Tuning a minibinder against a Bacillales GST N-terminal domain-containing protein

Target sequence: MERSFYYPVSWSEAHRYKSVLDEEGLPYEVLSPLDLPVLGEGQVAIVFPSIPLRSYVWVRTLFASDGIGYPDPFAREIWLKK

Starting binder sequence: NNYKFDLDQLIKDIEKEMGRLMDAKKGEVLSSAELADLKIEMAKGLKRVFDAAGIDDNDIPAEVEEKIMKALDKFIPQLN

The target is a GST N-terminal domain-containing protein from Bacillales, or possibly one domain of it, and the binder is an 80-residue minibinder. The site is mostly helical. Target residues Val20, Leu53, Val57, Trp58, Leu62 and Ala64 offer nonpolar surface, while Glu13, Arg16, Glu23, Glu24, Arg54 and Arg60 supply charge. The binder meets them with its second and third helices and the loop between the two.

All structures and binding outcomes here are predictions from modeled complexes, with nothing measured. Each variant is built on the current lead, the best design so far, and compared with it.

1. Following D57I, the complex is predicted to show impaired binding. Asp57 sits in the binder's loop, against target Pro52. With isoleucine there, the binder cannot be placed reliably, so there are no new contacts to compare. A greasy, branched side chain may be a poor fit for this stretch of loop. The starting design remains the lead.

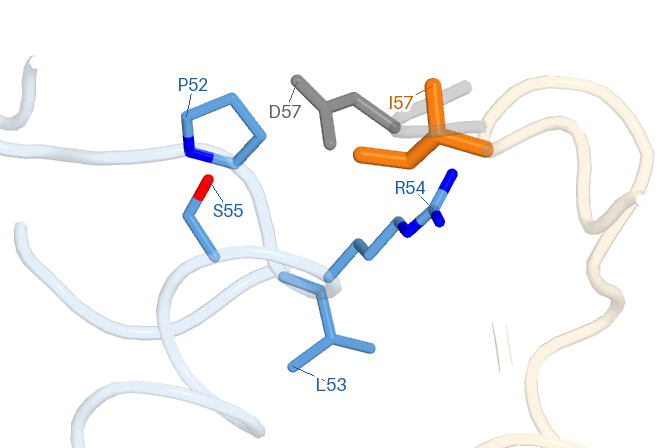
D57I beside target Pro52, Leu53, Arg54 and Ser55, with the old side chain in gray, the new one in orange and target residues in blue. Here and below, any dashes link polar atoms that lie close in one sampled model; some don't hold up in repeat predictions, and the text doesn't count them.

2. A33D+M69L+I76A makes the design bind the target worse, by prediction. On helix 2, binder Ala33 only grazes the target, whereas Asp33 hydrogen bonds to target Ser12 and rests against Arg16. On helix 3, Leu69 keeps methionine's contacts with target Val57 and Arg60 but misses Tyr56, and Ala76 hardly reaches target Ala64, which isoleucine covers. The thinner packing plausibly outweighs the new hydrogen bond, though the three effects cannot be separated. None is kept.

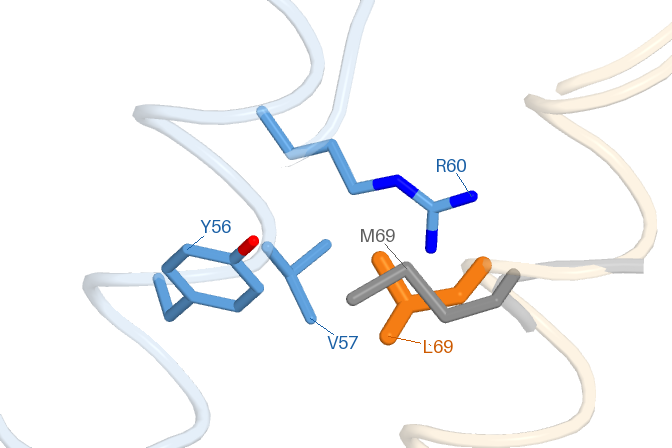
M69L with target Tyr56, Val57 and Arg60.

3. Introducing D37A+D57N+I60V leaves predicted affinity about the same. Ala37 on helix 2 gives up a salt bridge to target Arg16. In the loop, Val60 loses isoleucine's contact with target Arg54 and only brushes Leu53, while Asn57 keeps target Pro52 and adds Arg54. Either these contacts matter little or the gains and losses cancel. The lead is unchanged.

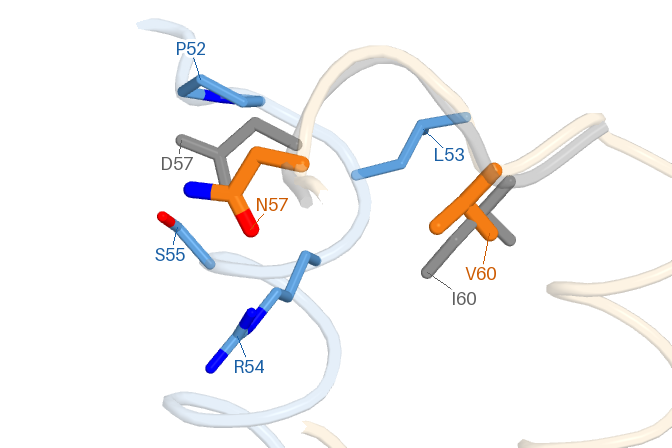
D57N and I60V near target Pro52, Leu53, Arg54 and Ser55.

4. I40T+D51T+I76V is predicted to be strongly unfavorable for binding. In the lead, binder Ile40 lies against target Arg16, Val20 and Leu62, Asp51 forms a salt bridge with target Arg54, and Ile76 meets target Ala64. The variant yields no trustworthy bound arrangement. Shrinking two nonpolar side chains and removing a charge may weaken too many parts of the interface at once, and the set is dropped.

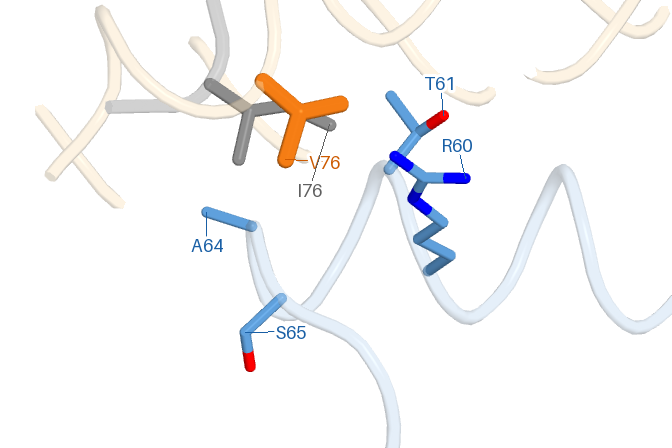
I76V with target Arg60, Thr61, Ala64 and Ser65.

5. Against the current lead, the S32E+I40K+F50T variant loses on predicted affinity. All three mutations lie on helix 2. Where Ser32 skims target Glu13, Glu32 pairs with target Arg16 but brings a like charge close to Glu13. Lys40 trades isoleucine's packing for a salt bridge to target Glu23, and Thr50 trades phenylalanine's packing against target Arg54 and Val57 for a hydrogen bond to Arg54. Several other contacts rearrange too. Polar groups must shed water to pair up, so the new bonds may not repay the lost nonpolar contact. The lead stays.

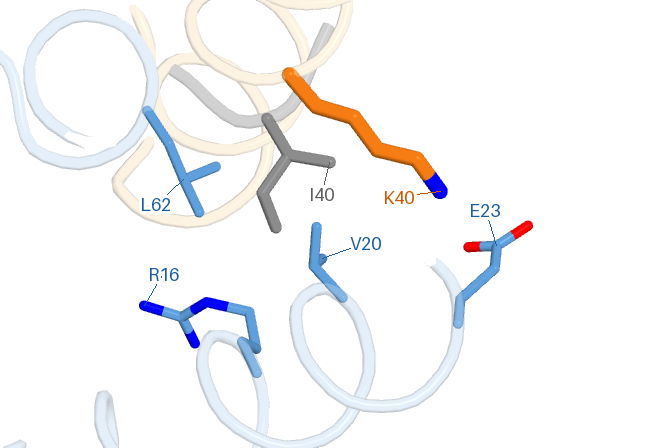
I40K among target Arg16, Val20, Glu23 and Leu62.

6. For A43L+L46P+M69I, the predicted outcome is a large loss of affinity. Binder Ala43 normally sits against target Trp58 and Leu62, Leu46 against target Val57 and Thr61, and Met69 across target Tyr56, Val57 and Arg60. No dependable model of the new complex emerges. Proline tends to break helices, leucine may be too bulky for alanine's space, and isoleucine lacks methionine's reach. Any of these could contribute, and all are discarded.

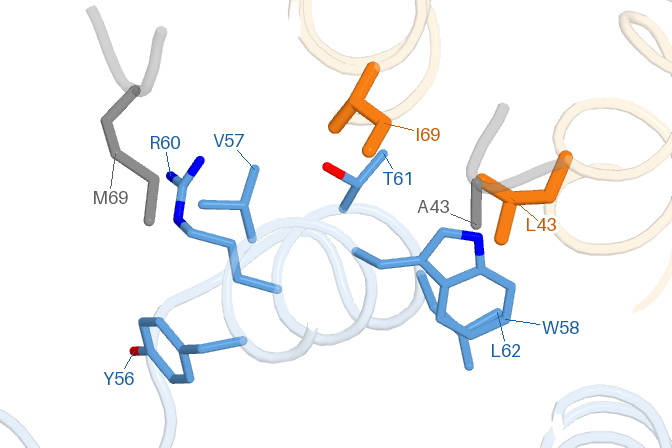
A43L and M69I with target Tyr56, Val57, Trp58, Arg60, Thr61 and Leu62.

7. Following E65A, the complex shows greatly improved binding in the prediction. This helix 3 residue touches target Leu53 both before and after the change. The likely benefit is that a charged carboxylate no longer sits beside a nonpolar patch, and alanine also suits a helix well. Elsewhere, binder Lys39 gains a hydrogen bond to target Tyr17, and binder Ile55 settles against target Arg54. This variant becomes the current lead.

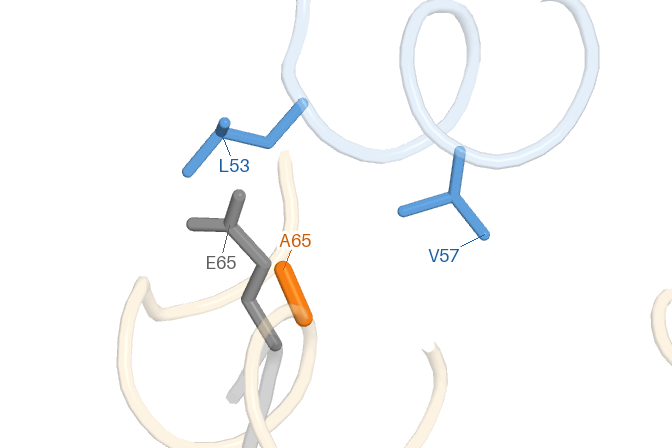
E65A with target Leu53 and Val57.

8. With N80R, the design is expected to bind the target much as before. The binder's last residue hydrogen bonds to the backbone of target Ala64 whether it is asparagine or arginine. The extra length and charge appear to add nothing, so Asn80 stays.

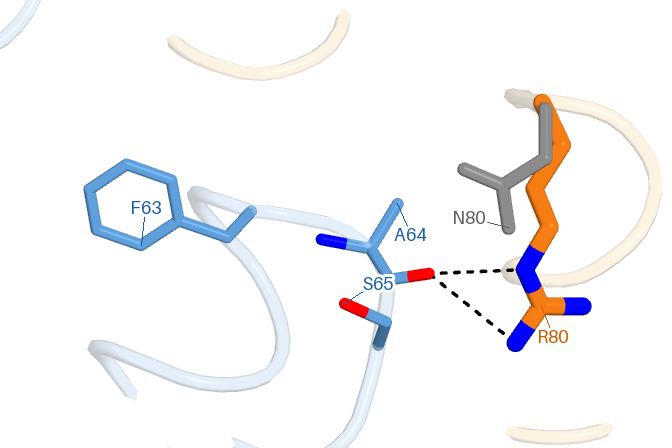
N80R near target Phe63, Ala64 and Ser65.

9. Introducing I60S sharply decreases predicted affinity. In the current lead, loop residue Ile60 nestles against target Leu53 and Arg54, but the small, polar serine scarcely reaches Leu53. The whole binder shifts. Its Leu7 now meets target Leu53, and its Asp8 and Ile11 meet target Arg60. Meanwhile, binder Lys39, Leu46 and Phe50 lose their respective contacts with target Tyr17, Val57 and Arg54. This suggests that a nonpolar side chain at position 60 helps seat the entire binder. Ile60 is retained.

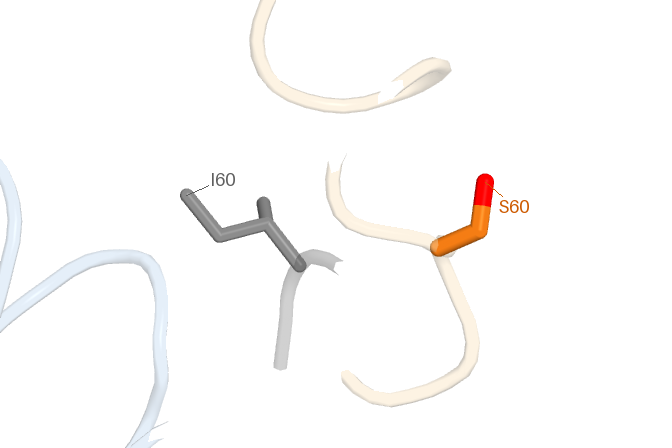
I60S, with the previous binder overlaid on the new pose.

10. N58E is computed to be roughly neutral for binding. Asn58 in the binder's loop makes only glancing contact with target Arg54. Glutamate could in principle pair with that arginine, but it finds no lasting partner on the target. Binder Leu46 also slips off target Thr61, at no evident cost. The mutation is not carried forward.

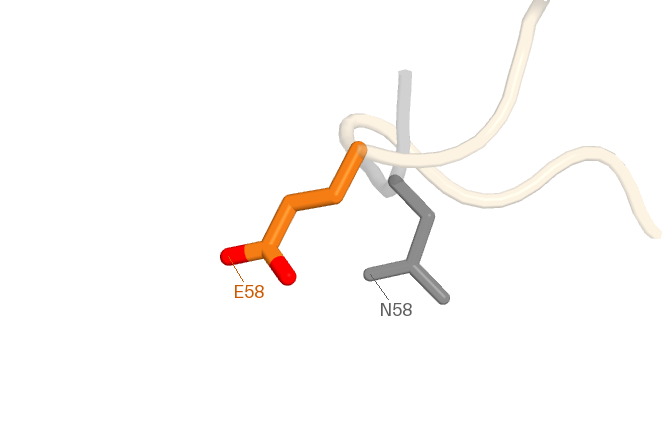
N58E in the binder's loop.

11. Against the current lead, the S32N+A65V+M69K variant loses heavily on predicted affinity. Asn32 gives up the hydrogen bond that Ser32 makes to target Glu13 in this lead. Val65 keeps target Leu53 and adds Val57. Lys69 loses methionine's contacts with target Tyr56 and Val57 and puts a positive charge beside target Arg60. Binder Leu46 and Ile55 also lose packing. Repulsion at position 69 is a plausible cause, but it is not tested alone. The lead holds.

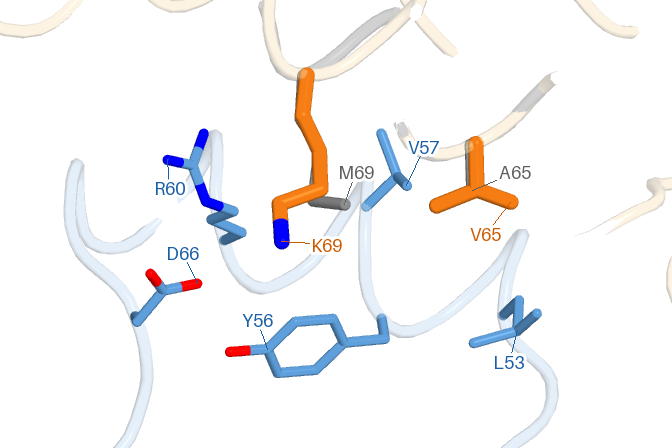
M69K and A65V with target Leu53, Tyr56, Val57, Arg60 and Asp66.

12. For A36V+I55V+I76L, the predicted outcome is a gain of affinity. On helix 2, Val36 rests against target Glu13 and Tyr17, which alanine only skims. On helix 3, Leu76 keeps target Ala64 and also reaches Thr61. In the loop, the shorter Val55 largely withdraws from target Arg54. Fuller packing on the two helices may explain the gain, though the credit belongs to the set. All three join E65A in the current lead.

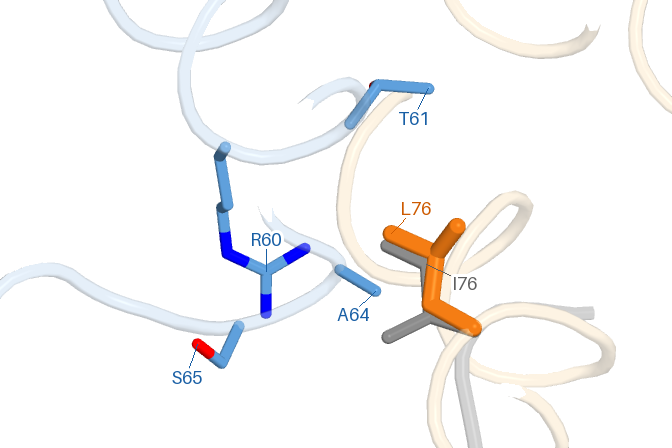
I76L with target Arg60, Thr61, Ala64 and Ser65.

13. Following V36T, the modeled complex shows essentially unchanged binding. Threonine has nearly the shape of valine and stays against target Tyr17, while hydrogen bonding to target Glu13 and touching Arg16. This partly polar corner of the site seems to accept either chemistry. Val36 stays.

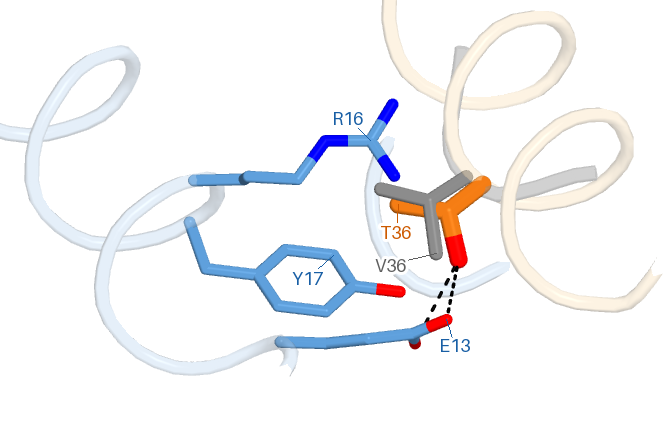
V36T with target Glu13, Arg16 and Tyr17.

14. N58D+I60L+A65E is predicted to make the design bind the target worse. Asp58 loses asparagine's faint touch on target Arg54, and Leu60 keeps Arg54 but lets go of target Leu53. Glu65 brings a charge back beside target Leu53 and Val57. Binder Phe50 and Val55 pick up contacts, but binder Asp56 loses its backbone hydrogen bond to target Arg54, and binder Asp59 comes away from target Pro52 and Leu53. The result fits the preference for alanine over glutamate in variant 7, although the loop mutations may contribute. The set is dropped.

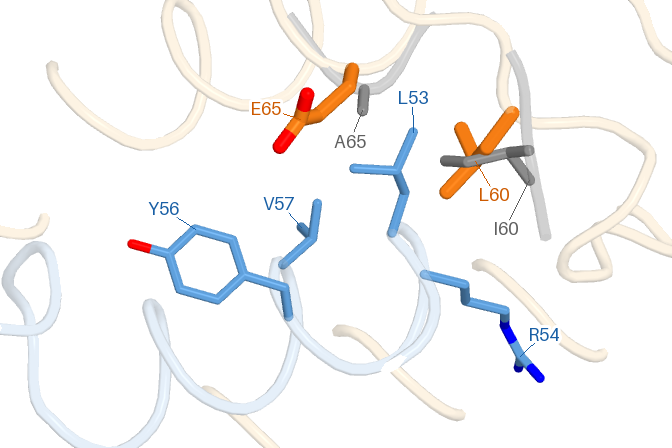
I60L and A65E with target Leu53, Arg54, Tyr56 and Val57.

15. Introducing D56Q leaves computed affinity about where it is. Loop residue Asp56 makes a backbone hydrogen bond to target Arg54, whereas Gln56 merely brushes that residue. The bond appears dispensable, perhaps because several other binder residues also hold this arginine. The lead keeps Asp56.

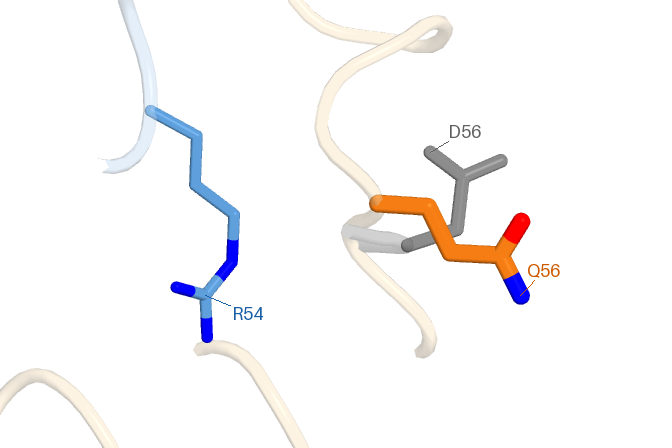
D56Q beside target Arg54.

16. N58Q is predicted to be about neutral for binding. The slight contact between binder Asn58 and target Arg54 fades, and glutamine makes no stable one in its place. As with glutamate in variant 10, the position seems to contribute little to the interface. The lead is unchanged.

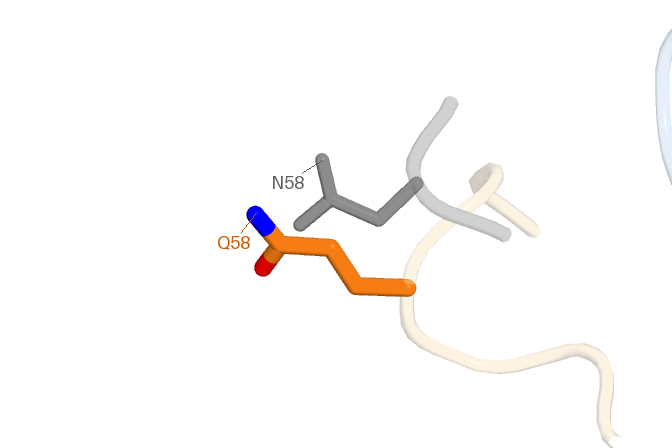
N58Q in the binder's loop.

The best design overall is variant 12, which carries A36V+I55V+E65A+I76L relative to the start. It is predicted to bind far better than the starting design, and its interface is modeled with confidence.

Final binder sequence: NNYKFDLDQLIKDIEKEMGRLMDAKKGEVLSSAELVDLKIEMAKGLKRVFDAAGVDDNDIPAEVAEKIMKALDKFLPQLN

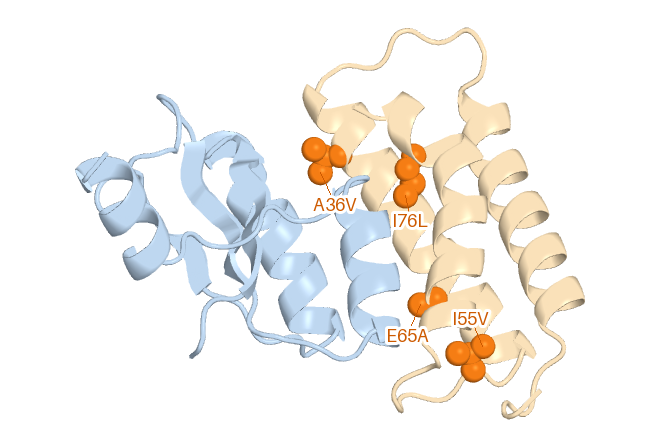
The whole final complex, with the target in pale blue, the binder in pale orange and the side chains that differ from the start as orange spheres.

For this target, the predictions favor a well-fitted nonpolar face bordered by complementary charges. The clearest evidence comes from single mutations near target Leu53, where the binder does much better with alanine than glutamate at position 65, and with isoleucine than serine at position 60.

The rest of the packing rests on modeled contacts and combined mutations, so the advice is less certain. On helix 2, the models favor Ile40 against target Val20 and Leu62, a small Ala43 against target Trp58, Leu46 against target Val57 and Thr61, and Phe50 along target Arg54. Valine and threonine serve about equally at position 36. On helix 3, they favor a long, uncharged Met69 across target Tyr56, Val57 and Arg60, and Leu76 over target Thr61 and Ala64.

Around this face, binder Asp37 pairs with target Arg16, Asp51 and Asp57 with target Arg54, and Asp73 with target Arg60, though not every salt bridge need be essential. Binder positions 56, 58 and 80 tolerate the polar replacements tried. The predictions argue against glutamate at 65, serine at 60 and isoleucine at 57. More tentatively, they discourage a positive charge at 69 beside target Arg60, a proline within helix 2, and trading nonpolar packing for extra polar bonds.